Engineer: The target is an HTH araC/xylS-type domain-containing protein from Prauserella muralis.

Target sequence: MSAMIGKDCGQPAVVLRAVRLMERDPRLGTEKLNALLREAGVGRAVFDDEFALYVGMAPYEYLRVLRLSQVHAELAAARPERTRPEAVARRWGFRYGTAFVRWYSQQFAELPAQTLRG

Starting nanobody, numbered sequentially along the chain: QVQLVESGGGLVQAGGSLRLSCAASERTLYPLAMGWFRQAPGKEREFVAAITRVLGTTDYADSVKGRFTISRDNNKNTISLQMNSLKPEDTAVYYCAASLIAIDKPTESNYAHWGQGTQVTVSS

Here is the predicted structure of the unmutated complex.
């Protein structure tokens, strides 16, 4: 059943379900996402287009945003002397390097070490 | 750092309405939730309303349910608070806040970015 455009803001049900799954599990794997799409009868290309339109970024980018938020939350709550930012990042699926630090600082306007100390 | 700019505050008679707005000034930060808190003289800052960026899930303090409506414009990183049926007890400085995790809970500590506040005064 197609979403109604213009009246309900064009929110396709499969995108909303995907967002809910991602927010509950920021490490949501491709297998679970594909299972959702198969159940809904929606092709991956259509899903990606609708997701980007509704969310404003690609599914993989949104999952990265969510995982970075988890890293931030852990660092903010952590004891600096017992915590290494690299270990926290790895727990959320990142290799600690220049790309991770760039993504993190773009999202939070601070470095991982700053979050840990502050 | 993200700067949040509130507007729309002022003086209004009891029973009247005001609409507050809050926008991120010039950053590309992607807040996952935004909301409003308020602080009356001599009282602690209290939660008013919040909305999540993507799902649009809302939460309201009991004292404002049915009178206040929060809404969002994701394309502009802007939220609004429509305040109807205002009472003198709504008099406070209203603060916009942004969270970098996907929450709509009243917990102040989950909001990392704050505006400078806008005064709302409701006269009897």
């Amino acid at each position: 059943m197609s979403a109604m455009i213009g009246k309900d803001c064009g929110q396709p049900a499969v995108v909303l379900r995907a967002v809910r799954l991602m927010e509950r599990d920021p490490r949501l794997g491709t297998e679970k996402l594909n299972a959702l799409l198969r159940e809904a009868g929606v092709g991956r290309a259509v899903f990606d287009d609708e997701f980007a339109l509704y969310v404003g970024m690609a599914p993989y980018e949104y999952l990265r945003v969510l995982r970075l938020s988890q890293v931030h939350a852990e660092l903010a709550a952590a004891r600096p002397e017992r915590t290494r930012p690299e270990a926290v990042a790895r727990r959320w699926g990142f290799r600690y390097g220049t790309a991770f630090v760039r993504w993190y600082s773009q999202q939070f306007a601070e470095l991982p070490a700053q979050t840990l100390r502050g | 750092q993200v700067q949040l700019v509130e507007s729309g505050g002022g003086l209004v008679q009891a029973g009247g309405s005001l609409r507050l707005s809050c926008a991120a000034s010039e950053r590309t930060l992607y807040p996952l939730a935004m909301g409003w808190f308020r602080q009356a003289p001599g009282k602690e800052r209290e939660f008013v309303a919040a909305i999540t960026r993507v799902l649009g899930t809302t939460d309201y303090a009991d004292s404002v349910k049915g009178r206040f409506t929060i809404s969002r414009d994701n394309n502009k990183n802007t939220i609004s608070l429509q305040m109807n049926s205002l009472k003198p007890e709504d008099t406070a400085v209203y603060y916009c806040a942004a969270s970098l995790i996907a929450i709509d809970k009243p917990t102040e500590s989950n909001y990392a970015h704050w505006g400078q506040g806008t005064q709302v005064t409701v006269s009897s």

Analyst: All structures and effects of mutations here come from computational prediction rather than measurement.

Engineer: What happens with L29H in the nanobody's CDR1 and L100I in CDR3?

Analyst: Predicted affinity is essentially unchanged, so the starting nanobody remains the working design. Leu29 only grazes the target's Gln107, while histidine hydrogen-bonds to its backbone. Ile100 keeps leucine's backbone hydrogen bond to target Ser69 and packing against Phe108, and adds His72. These extra contacts bring no net benefit.

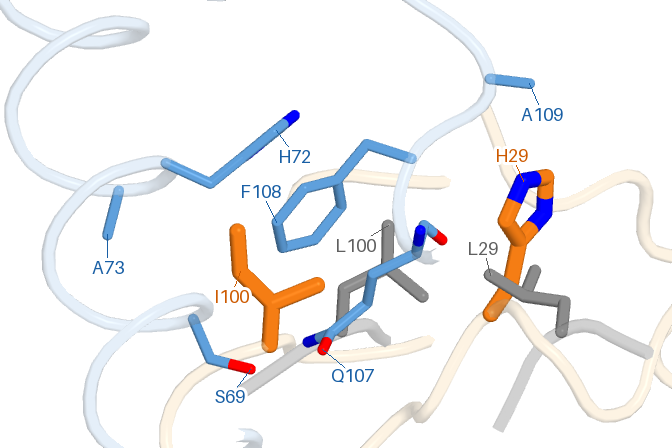
L29H and L100I near target Ser69, His72, Gln107 and Phe108, with old side chains gray, new ones orange and target residues blue. Here and below, any dashes link polar atoms that lie close in one sampled model; the discussion ignores those that don't recur across predictions.

Engineer: How about L55K in CDR2 with L100R?

Analyst: That mutant ranks far worse, with no reliable binding pose. The original leucines lie against target Val19 and Arg20, and against Phe108, respectively. Positive charges may suit these partly greasy sites poorly, especially beside Arg20, but either mutation could be responsible.

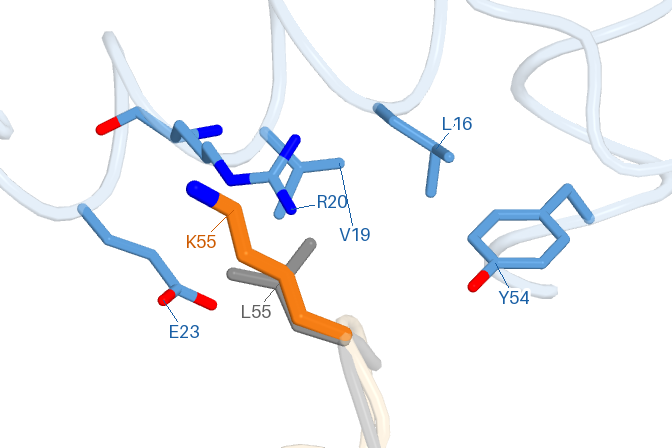
L55K overlaid on the working design's pose, near target Leu16, Val19 and Arg20.

Engineer: And L32Q in CDR1 with L100F?

Analyst: The modelled interface deteriorates, and the nanobody's placement becomes uncertain. Leu32 normally packs against target Val65, where a polar amide may be a poor substitute. The larger ring at 100 could also contribute.

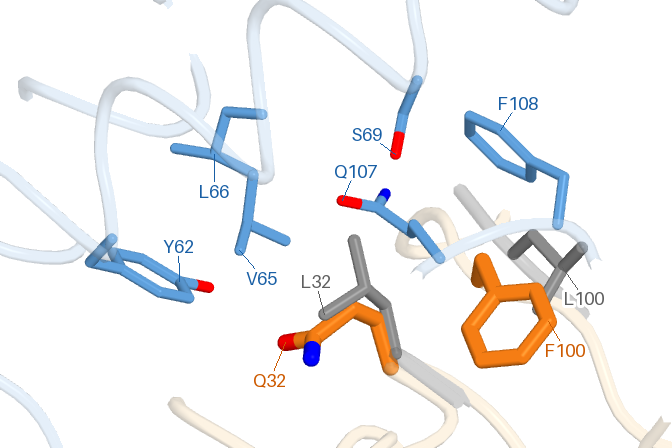
L32Q and L100F overlaid on the working design's pose, near target Val65, Ser69 and Phe108.

Engineer: What do Y30F in CDR1 and A102K in CDR3 do?

Analyst: They are predicted to be tolerated, without a gain, so neither is kept. Phe30 retains tyrosine's contact with target Met57 and adds Tyr62, suggesting the hydroxyl is dispensable here. Lys102 rests against target Glu23 as alanine does, with no salt bridge despite the opposite charges.

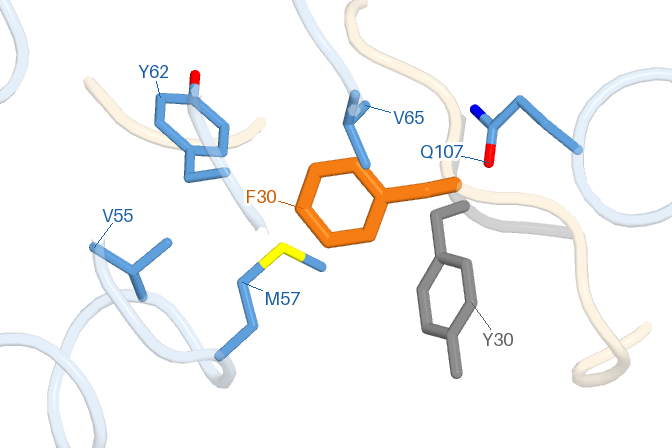
Y30F beside target Met57 and Tyr62.

Engineer: What about L100N with I101K, both in CDR3?

Analyst: The ranking hardly moves, and the working design stands. Asn100 preserves the Ser69 backbone bond and Phe108 contact, and both packs against and hydrogen-bonds to target His72. Lys101 gives up isoleucine's packing on target Ser69 and merely brushes Ala73. A gain and a loss may be cancelling.

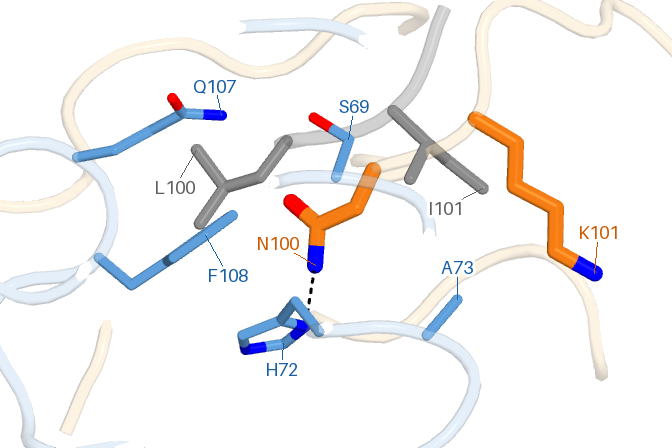
L100N and I101K near target Ser69, His72, Ala73 and Phe108.

Engineer: Suppose the mutations are L32A and L100V.

Analyst: Predicted affinity decreases sharply, and no dependable pose emerges. Both side chains stay hydrophobic but shrink, so they may no longer reach target Val65 and Phe108 as the leucines do.

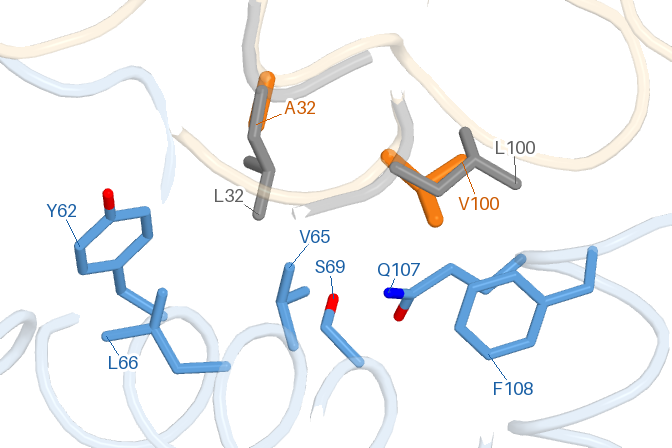
L32A and L100V overlaid on the working design's pose, near target Val65 and Phe108.

Engineer: What does A102Y do alone?

Analyst: It ranks better and becomes the working design. Tyrosine packs against target Glu23, as alanine does, but offers more surface. Elsewhere, the nanobody's Leu55 gains contact with target Leu16, and its Ile101 with target Ala73, so the benefit may come partly from the loops settling differently.

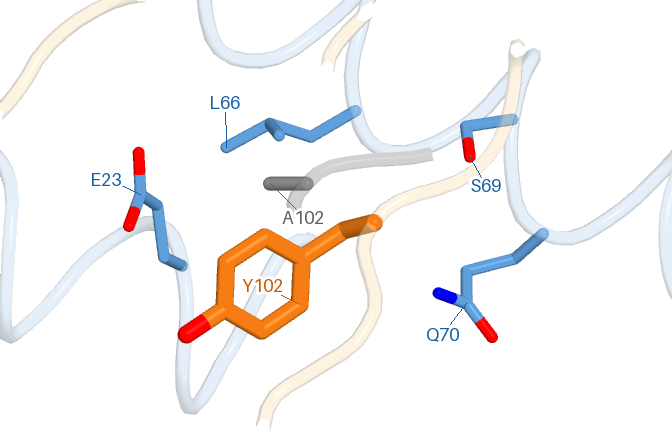
A102Y among target Glu23, Leu66, Ser69 and Gln70.

Engineer: From there, what about L29Y with V54Y in CDR2?

Analyst: The pair is predicted to be severely damaging, leaving no credible pose. Leu29 only skims target Gln107 and Phe108. The nanobody's Val54, however, nestles among target Val19, Tyr54, Val55 and Tyr62, with a backbone hydrogen bond to Tyr54. Crowding that pocket with a ring is the likelier cause, though it isn't isolated.

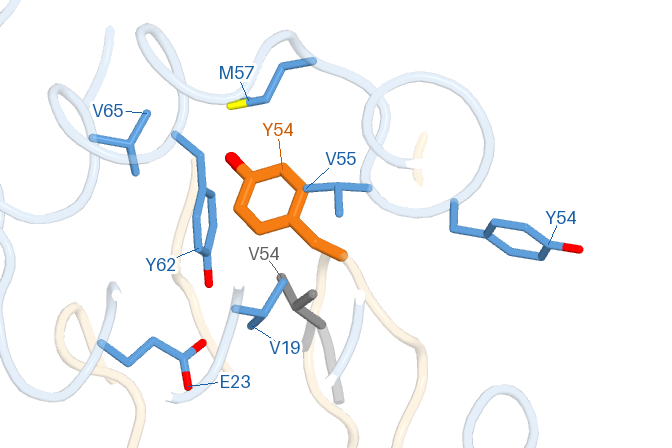
V54Y among target Val19, Tyr54, Val55 and Tyr62.

Engineer: How do L32N and L55E fare?

Analyst: Far worse in the ranking, with the binding mode unresolved. In the working design, Leu32 touches target Leu66, and Leu55 covers target Leu16 and Val19. An amide and a carboxylate would probably pay to shed water against these nonpolar partners.

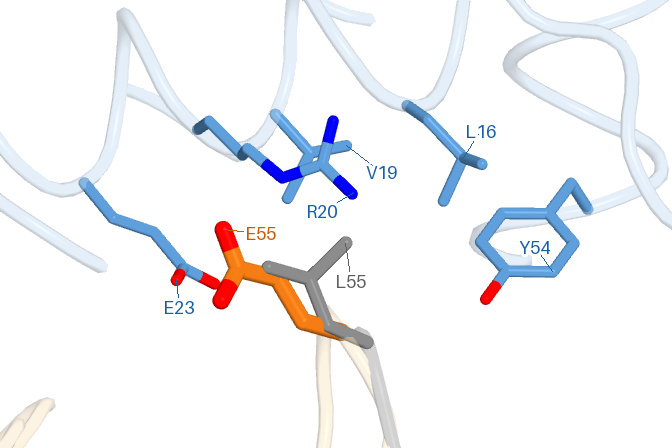
L55E overlaid on the working design's pose, near target Leu16, Val19 and Arg20.

Engineer: And Y30H together with V54M?

Analyst: The modelled interface deteriorates badly, and the pose is no longer trustworthy. The nanobody's Tyr30 spans target Met57, Tyr62 and Val65, which a smaller, more polar histidine may cover poorly. Methionine may also be too long for the pocket holding Val54.

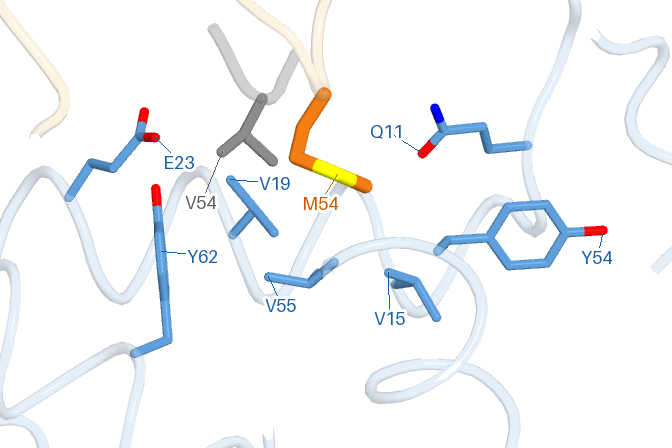
V54M near target Val19, Tyr54, Val55 and Tyr62.

Engineer: What if Y30H is paired with Y102G?

Analyst: Predicted affinity falls steeply, with no convincing pose. Two tyrosines disappear together, one from the target's Met57 patch and one from beside its Glu23, so this mutant cannot separate their effects.

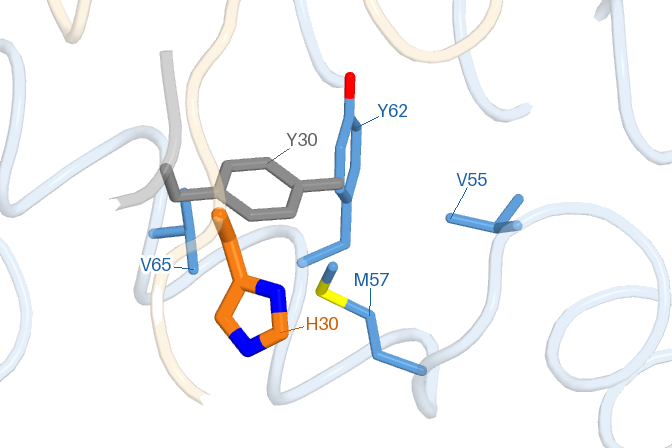
Y30H near target Met57, Tyr62 and Val65.

Engineer: What comes of Y30E with I101Y?

Analyst: It ranks worse, and the model cannot place it with confidence. Glutamate puts a charge where Tyr30 meets a largely hydrophobic patch. Tyrosine also adds bulk where Ile101 meets target Ser69 and Ala73. Either could disturb the fit.

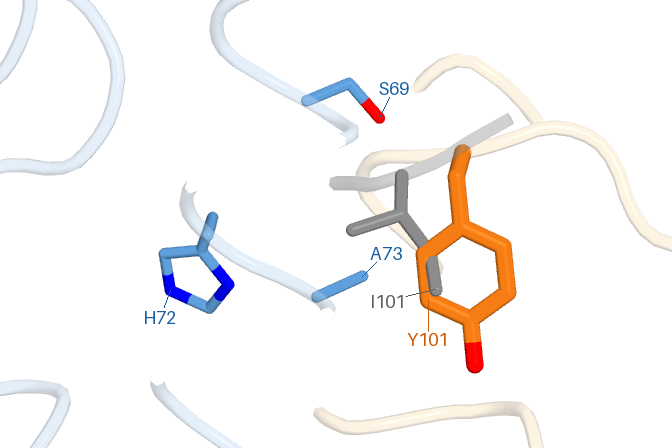
I101Y overlaid on the working design's pose, near target Ser69, His72 and Ala73.

Engineer: And Y102G by itself?

Analyst: Predicted affinity decreases. Glycine makes no lasting target contact, giving up Glu23. The nanobody's Tyr30 also loses target Val65, and its Val54 loses the backbone bond to target Tyr54. Lost packing and a floppier loop could both matter. The drop is milder than with Y30H included, suggesting that histidine does harm of its own.

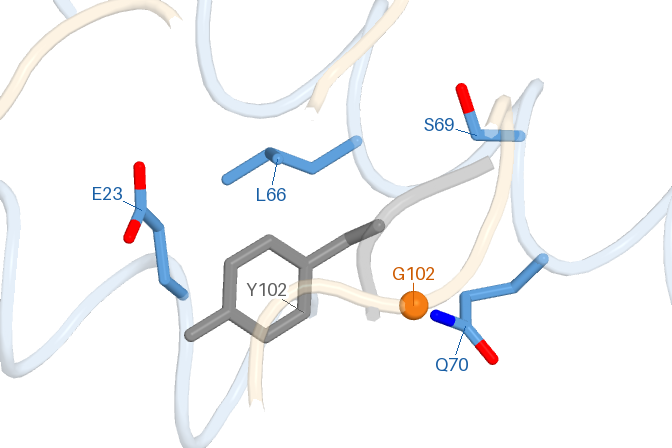
Y102G near target Glu23, Leu66 and Gln70.

Engineer: What about L100F with Y102S?

Analyst: The modelled interface improves, and both mutations enter the working design. Phe100 keeps the Ser69 backbone bond and Phe108 packing, and also reaches target His72. Ser102 stays against target Glu23 and adds a hydrogen bond to it, although Ile101 loses its Ser69 contact. Position 102 apparently needs no large ring. The result also points toward L32Q as the problem in the earlier L100F mutant, albeit in a different background.

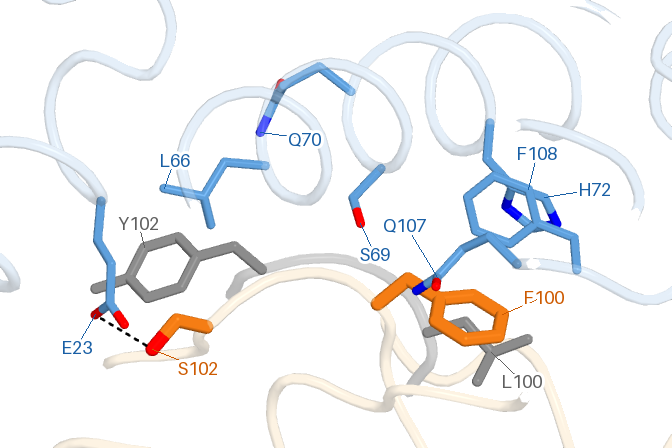
L100F and Y102S near target Glu23, Ser69, His72 and Phe108.

Engineer: How does F100Y with S102P compare?

Analyst: That pair is predicted to be advantageous and is carried forward. Tyr100 makes the same contacts as phenylalanine. Pro102 packs against target Glu23 without serine's hydrogen bond, and the nanobody's Leu32 loses target Leu66. The contacts don't explain the gain, though proline might stiffen CDR3 in a useful shape.

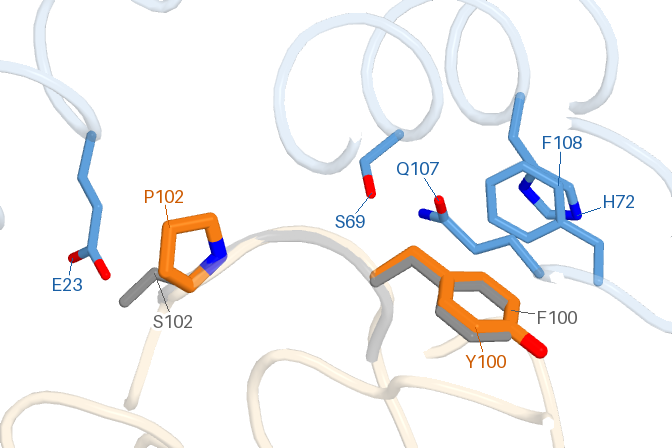
F100Y and S102P near target Glu23, Ser69, His72 and Phe108.

Engineer: What happens with P31I in CDR1 and I103N in CDR3?

Analyst: Predicted affinity increases greatly, making this the working design. Neither position holds a stable target contact before or after, but other nanobody residues rearrange. Leu29 now packs against target Met57. Tyr30 leaves Met57 for Gln107 and gives up a hydrogen bond to the backbone of target Val55, while the nanobody's Arg53 gains one to that residue's backbone. An indirect effect on loop shape seems plausible, though neither mutation can be credited alone.

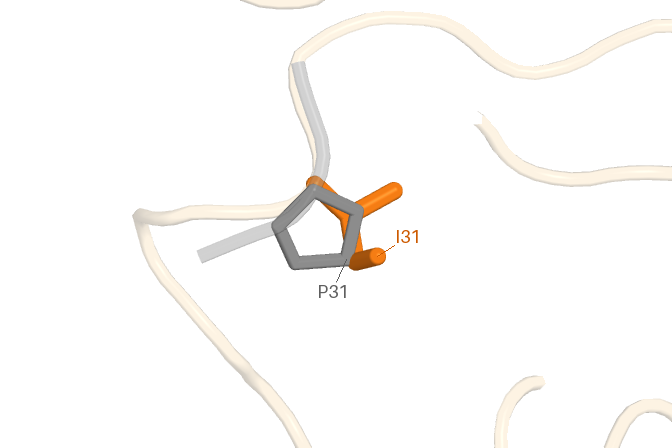
P31I, with no target residue close enough to be drawn.

Engineer: And L32R with Y100D?

Analyst: That mutant ranks much worse. Arg32 keeps leucine's current contact with target Tyr62 and even adds a hydrogen bond to it. Asp100 retains Ser69 and Phe108 but loses His72, and Arg53's bond to the target backbone disappears. Partly burying two charges probably costs more than the new bond repays.

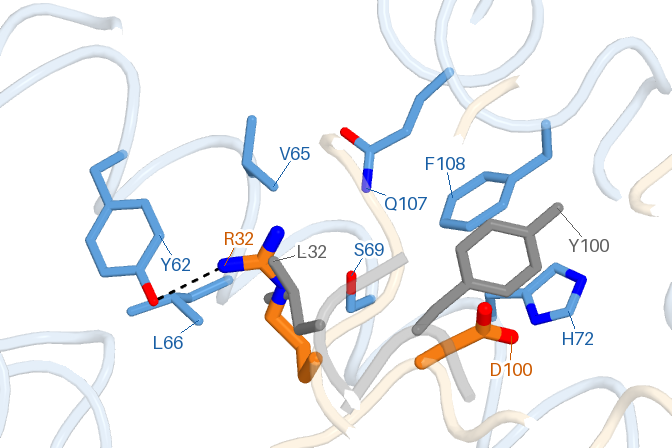
L32R and Y100D near target Tyr62, Ser69, His72 and Phe108.

Engineer: What about K105L with N110L in CDR3?

Analyst: The modelled interface improves, and both are kept. Position 105 has no persistent target contact as either lysine or leucine. Asn110 has none either, and Leu110 just grazes target Ala73. So little contact hardly accounts for the improvement.

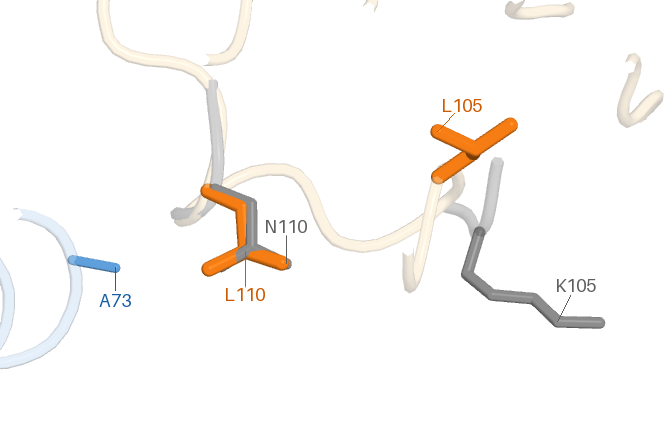
K105L and N110L, with target Ala73.

Engineer: Which design is best overall?

Analyst: This latest one, which ranks far above the start and has a confidently predicted interface. Relative to the start, it carries P31I, L100Y, A102P, I103N, K105L and N110L.

Final sequence: QVQLVESGGGLVQAGGSLRLSCAASERTLYILAMGWFRQAPGKEREFVAAITRVLGTTDYADSVKGRFTISRDNNKNTISLQMNSLKPEDTAVYYCAASYIPNDLPTESLYAHWGQGTQVTVSS

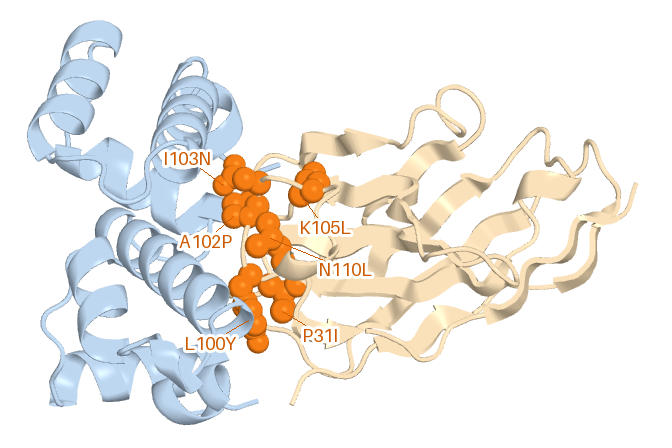
The whole final complex, with the target pale blue, the nanobody pale orange and the changed side chains as orange spheres.

Engineer: So what does this target want from a binder?

Analyst: The predictions favor largely hydrophobic contacts from all three loops. In CDR1, Leu29 lies against target Gly56 and Met57, Tyr30 against Val65 and Gln107, and Leu32 against Tyr62. Phenylalanine at 30 is tolerated in the starting background. In CDR2, compact Val54 fits among target Val19, Val55 and Tyr62, Leu55 covers Leu16, Val19, Arg20 and Glu23, and Arg53 hydrogen-bonds to the target backbone.

In CDR3, they favor an aromatic residue at 100, against target His72 and Phe108, with the backbone bond to Ser69 intact. Ile101 meets target Ser69, Gln70 and Ala73. Position 102 accepts varied side chains beside target Glu23, with proline in the best design also touching Leu66. Positions with little or no contact, namely 31, 103, 105 and 110, can matter too.

The predictions disfavor glycine at 102. They also argue against histidine or glutamate at 30, small or polar residues at 32, bulk at 54, and charges at 55 or 100, though that evidence comes from paired mutations.